User: A leucine next to a glycine, on a helix of the target, lies in the site covered by this 94-residue minibinder. The target is a bacterial DUF1844 domain-containing protein.

Target: MDSTNAAVDFSGLILGFCSATLSYLGYGDGSVGRNLILARQNIDIIEMLHAKTKGNLNDDEKTLVEEVLFDLKAKFVEAAQLKKS

Starting binder: SVRMILRPRGNTVSVYVFNPKGNIVYSLTFRRKAVGAEKLSDEEFARKVAERYSKIIILGLLYNGIMTEEELRKMIIYIQDKDGKERPLMKAPQ

Backbone model:
């Protein structure tokens, strides 16, 4: 990956928000604690970034953000249904 | 040890990354249609996703401080069959 620096890459940014969202959904060892409000907020941030970058993403970036959003939304619904709150 | 596991199931493959403590620190699911894998076998699908995205995922984990470079250098990428058996798929990208 000599032509792309993941530290400043759009994909790296999305994956960072994805990781935070997963932690708030209960992934990892549970030390962060589940927080559906913050999980939803992070999903909304990813969605906002997707909207603001429309038309400016290469195919790999577009696929990644779309699949991340699809997957995180599904995981959020599953987590919310288990709490029934 | 650090593992990345590709789990194909029908129209999707799920990517899981485990840290050295055995916790899942990343989970992503890709649809066949999204990566043009509609006519590929499960292994071909998993390999395509790993080849395209594993380096990006690894660098993202490093950049966000989720895992150390030493932990990521030790990572092996596996595929899991529908019977639950894991086998090596490829080396993690350098």
């Amino acid at each position: 990956m000599d032509s792309t620096n993941a530290a400043v890459d759009f994909s790296g940014l999305i994956l960072g928000f994805c990781s935070a969202t997963l932690s708030y959904l209960g992934y990892g060892d549970g030390s962060v604690g589940r927080n559906l409000i913050l999980a939803r907020q992070n999903i909304d941030i990813i969605e906002m970034l997707h909207a603001k970058t429309k038309g400016n993403l290469n195919d790999d970036e577009k696929t990644l953000v779309e699949e991340v959003l699809f997957d995180l939304k599904a995981k959020f619904v599953e987590a919310a249904q288990l709490k029934k709150s | 040890s650090v593992r990345m596991i590709l789990r194909p199931r029908g129209n999707t493959v799920s990517v899981y990354v485990f840290n050295p403590k055995g916790n899942i620190v990343y989970s992503l699911t890709f649809r066949r249609k999204a990566v043009g894998a509609e006519k590929l076998s499960d292994e071909e699908f998993a390999r395509k996703v790993a080849e395209r995205y594993s380096k990006i995922i690894i660098l993202g984990l490093l950049y966000n401080g989720i895992m150390t470079e030493e932990e990521l250098r030790k990572m092996i990428i596996y595929i899991q069959d529908k019977d639950g058996k894991e086998r090596p798929l490829m080396k993690a990208p350098q």

How are the edits judged?

Model: Each round compares a binder edit with the template, the best design so far. All structures and outcomes here are computed, not measured.

User: Binder loop residue I24 shares a backbone hydrogen bond with target G28. Is I24T predicted to bind worse than the template?

Model: No, it is equivalent, so the template stands. T24 touches target Y27 and keeps the bond, which needs only backbone atoms.

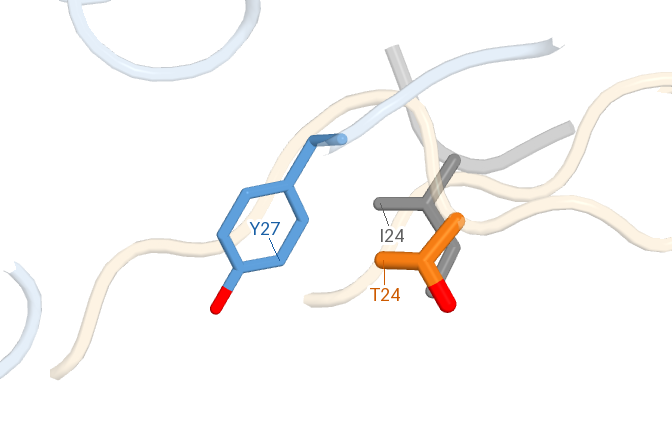
I24T beside target Y27, with the old side chain gray, the new one orange and target residues blue. In every panel, a dashed line is a polar contact in that particular model; some don't hold up in repeat predictions, and the text doesn't count them.

User: L28, on the binder's third strand, rests against target V68. Is predicted binding impaired by L28H?

Model: Yes, severely. No reliable pose emerges, but polar histidine probably suits this hydrophobic patch poorly.

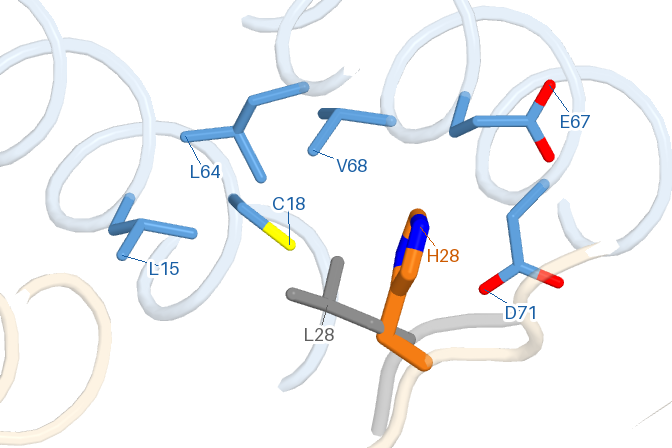
L28H among target L15, L64 and V68.

User: K55, on the binder's first helix, has no consistent target contact. Which way, if any, does K55R move predicted binding?

Model: It stays put. Arginine keeps the charge and likewise finds no lasting partner.

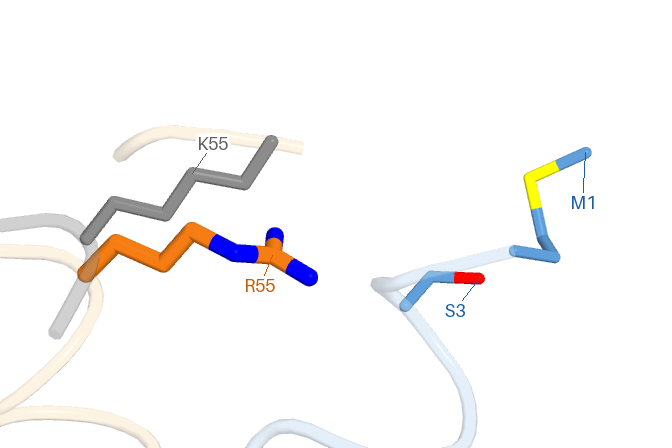
K55R with target M1 and S3.

User: Binder strand residue T29 touches and hydrogen-bonds to target D71. Would T29W be expected to bind less well?

Model: Yes, far less well. The binder cannot be placed with confidence. Tryptophan lacks the hydroxyl and may be too bulky here.

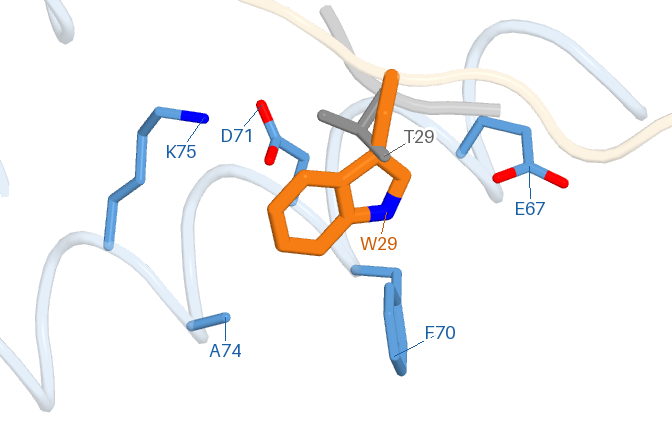
T29W near target F70, D71 and K75.

User: Binder loop residue A34 lies against target E67. Suppose it becomes A34N: is the modelled binder poorer?

Model: No, about as good. N34 hydrogen-bonds to target E67 and, through backbone, to T63, perhaps only replacing bonds to water. The template is still the starting design.

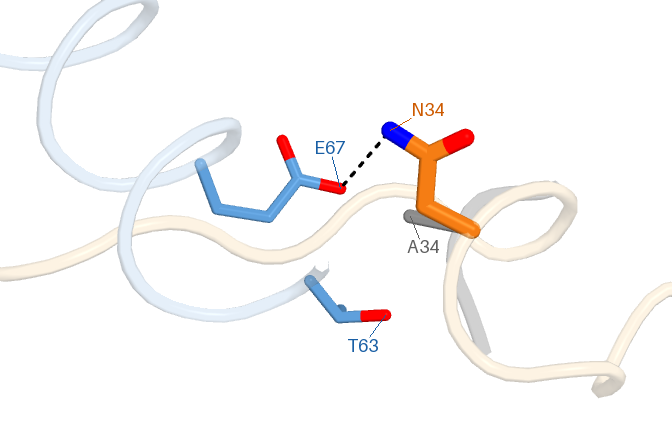
A34N with target T63 and E67.

User: Binder helix residue L59 just grazes target A6. Is L59K predicted to bind worse?

Model: No, far better, and it becomes the template. Binder L28 gains target L15, while binder Y26 loses target C18. K59 has no stable contact here, so the contacts hardly explain the gain. Lysine may suit an exposed position facing an acidic target.

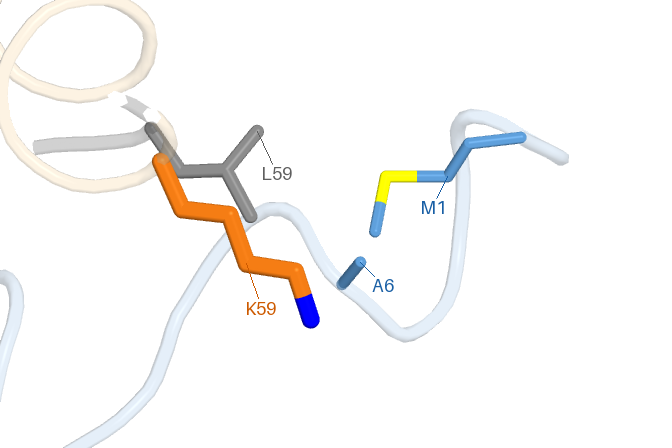
L59K with target M1 and A6.

User: Back at binder T29, bonded to target D71, is predicted binding impaired by T29S?

Model: No, it's preserved, and the template keeps threonine. Serine makes the same bond and contact, suggesting the methyl group is dispensable.

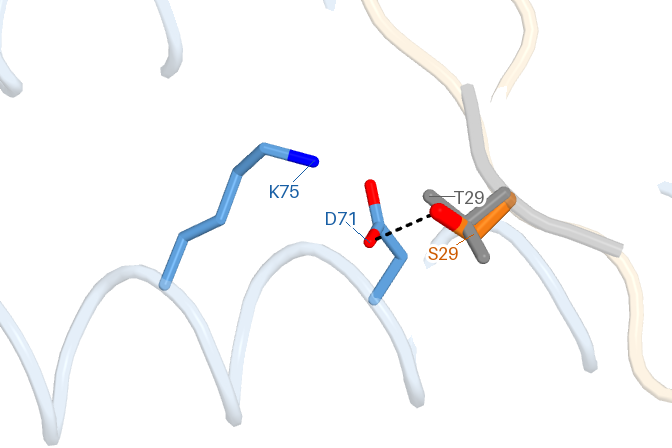
T29S with target D71 and K75.

User: Binder helix residue G60 scarcely reaches target G12 and L15. In what direction, if any, does G60W move predicted binding?

Model: Upward, and the edit is carried forward. W60 covers target L15, G16 and S19, and binder I56 replaces binder L28 against L15. The ring probably fills space left open by glycines on both partners, burying nonpolar surface.

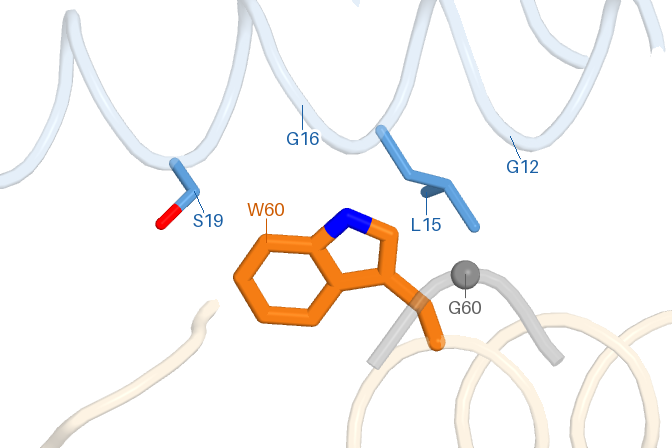
G60W with target G12, L15, G16 and S19.

User: Binder A34 still touches target E67. Would A34L be expected to bind less well?

Model: Yes, much less well. Leucine meets target E66 and E67. It may shield their charges from water without offering hydrogen bonds, as asparagine can.

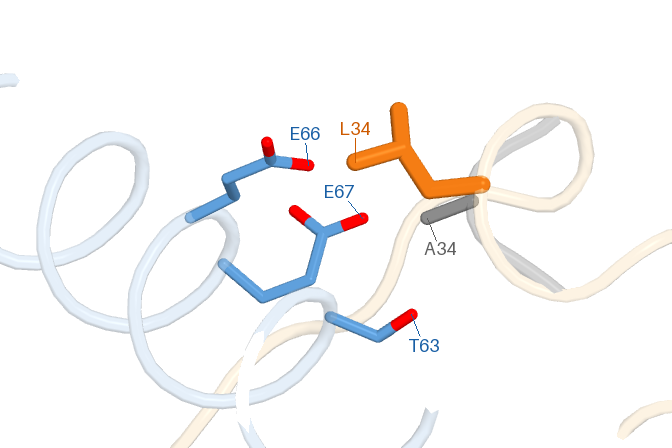
A34L with target T63, E66 and E67.

User: Binder strand residue Y26 contacts target L15, C18, S19 and L22, and hydrogen-bonds to the L15 backbone. With Y26L, is the modelled binder poorer?

Model: No, a better one, and the new template. L26 loses that bond and target L22 but keeps the other contacts. Binder V25 gains a backbone hydrogen bond to target S19, and binder L28 reaches target L15 and L64, while bonds to target G28 and K75 disappear. The smaller side chain may let the strand settle more snugly.

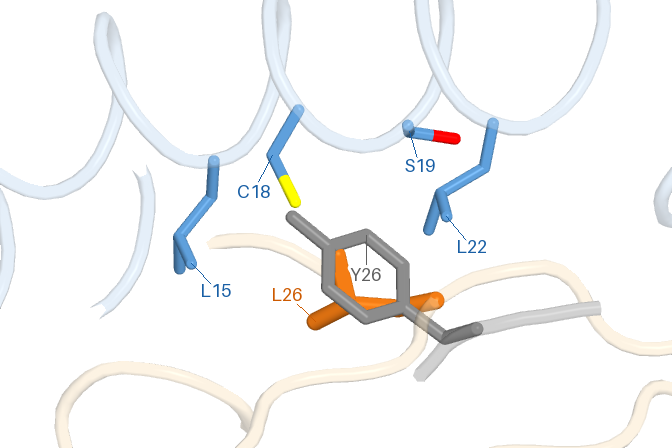
Y26L with target L15, C18, S19 and L22.

User: Binder W60 now spans target G12, L15, G16 and S19. Is W60F predicted to bind worse?

Model: No, it is equivalent, and tryptophan stays. Phenylalanine touches only target L15 and G16, suggesting that one ring covers the part that matters.

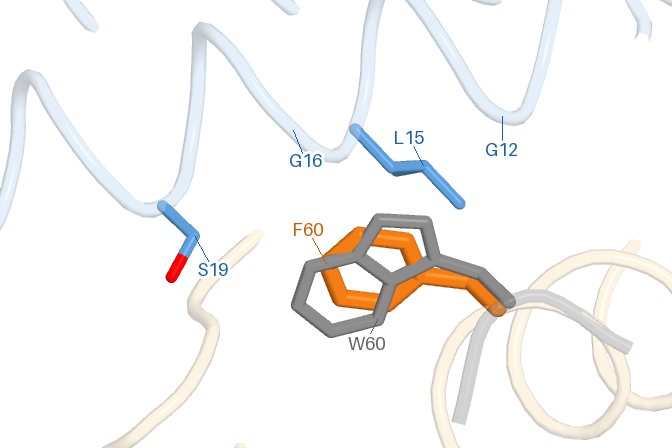
W60F with target G12, L15, G16 and S19.

User: Binder strand residue R31 makes a salt bridge and a backbone hydrogen bond with target E67, and leans on target F70. Is predicted binding impaired by R31V?

Model: Yes, impaired. Only the backbone bond survives. Short, uncharged valine cannot pair with the glutamate, which is the likely cost.

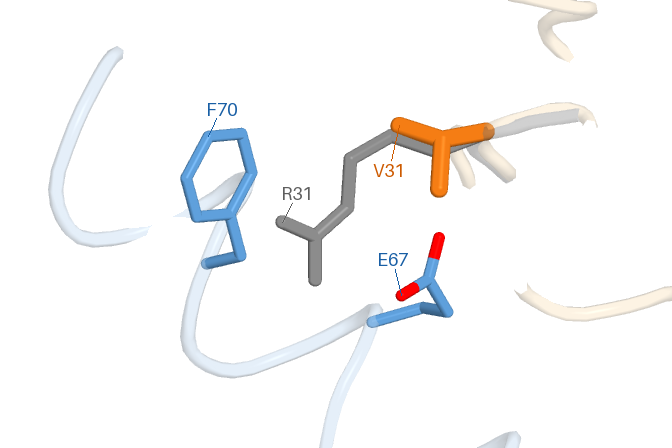
R31V with target E67 and F70.

User: Given those same arginine contacts, which way, if any, does R31K move predicted binding?

Model: Neither way, so arginine stays. Lysine keeps both links to target E67 but loses F70. Set beside valine, this suggests that the charge matters more than the aromatic contact.

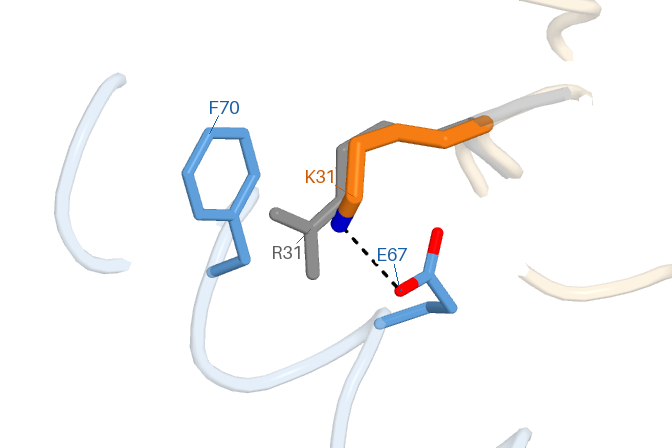
R31K with target E67 and F70.

User: Binder T29 still bonds to target D71. Would T29F be expected to bind less well?

Model: Yes, less well. F29 touches target F70 and D71 without the hydrogen bond. That bond also vanishes harmlessly with R31K, so bulk beside the aspartate may be the larger problem.

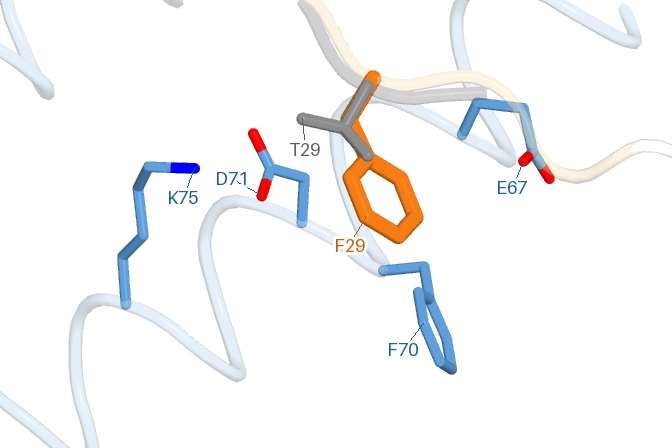
T29F with target E67, F70, D71 and K75.

User: Binder helix residue Y63 sits against target V8. Suppose Y63Q is present: is the modelled binder poorer?

Model: No, about as good, and tyrosine remains. Glutamine instead hydrogen-bonds to the backbone of target A6, apparently an even trade.

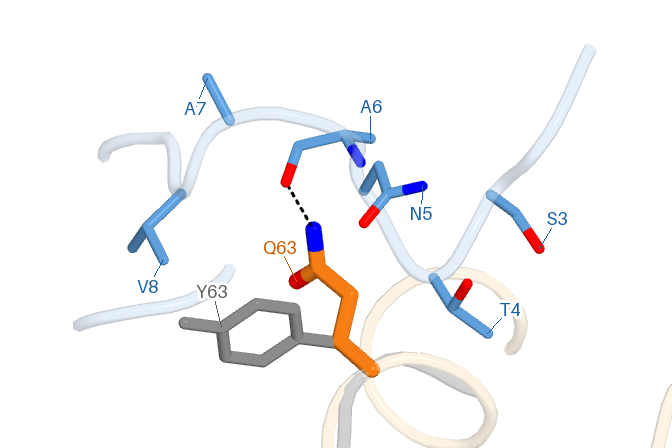
Y63Q with target residues S3 through V8.

User: Binder loop residue N23 meets target G28 and D29. Is N23L predicted to bind worse?

Model: No, it is equivalent, and is not adopted. Leucine touches only target D29, so the amide seems to add little.

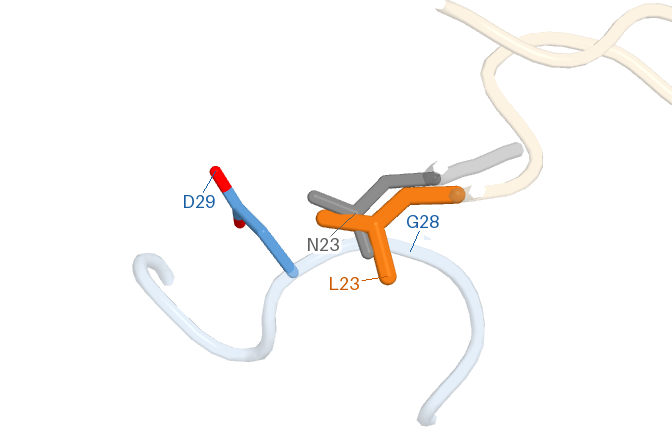
N23L with target G28 and D29.

User: Binder I24 now only brushes target Y27 and G28. Is predicted binding impaired by I24L?

Model: No, it's preserved, leaving the template unchanged. Leucine rests on target Y27, a contact probably too peripheral to matter.

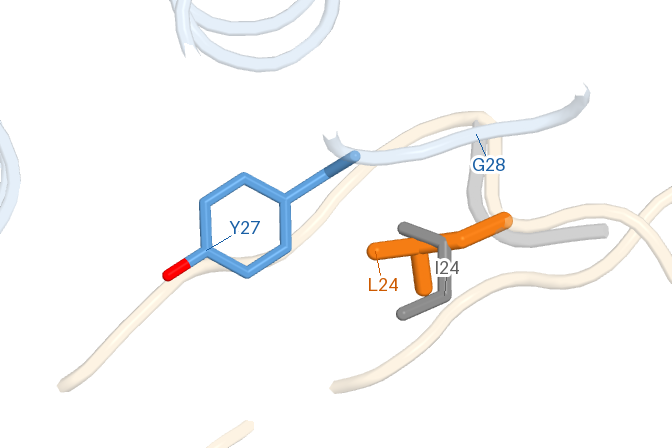
I24L with target Y27 and G28.

User: Which design comes out best overall?

Model: The one carrying L59K, G60W and Y26L. It is predicted to bind far better than the start, with a confidently modelled interface.

Final binder: SVRMILRPRGNTVSVYVFNPKGNIVLSLTFRRKAVGAEKLSDEEFARKVAERYSKIIIKWLLYNGIMTEEELRKMIIYIQDKDGKERPLMKAPQ

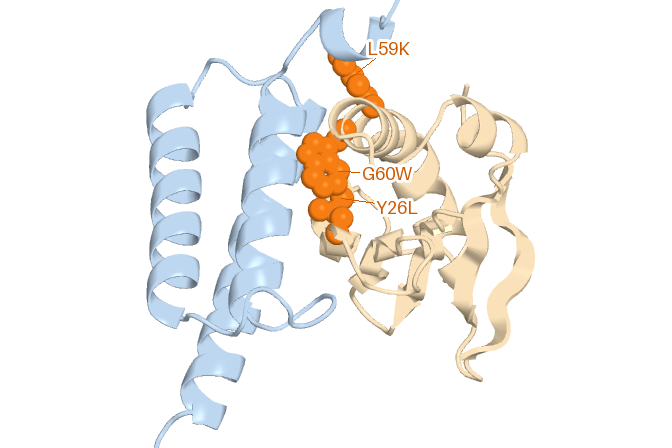
The final complex, with the target pale blue, the binder pale orange and side chains that differ from the start as orange spheres.

User: What does this target want from a binder?

Model: The predictions favor a hydrophobic center around target L15. On the binder, that means leucine rather than tyrosine at 26, leucine at 28, and tryptophan or phenylalanine at 60, lying over target G16.

Around that center, they favor side chains suited to acidic neighbors. Binder 31 does well with arginine or lysine for target E67, and binder 29 with threonine or serine for target D71. Lysine beats leucine at binder 59 and forms a salt bridge with target D9 in the final model, a possible reason for its advantage. Binder R52 and Y53 also engage target D60, though no edit tests them, while binder 23, 24, 55 and 63 tolerate the replacements tried.

The predictions disfavor histidine at binder 28, large aromatics at 29, valine in place of the positive charge at 31, and leucine at 34 beside the target's glutamates.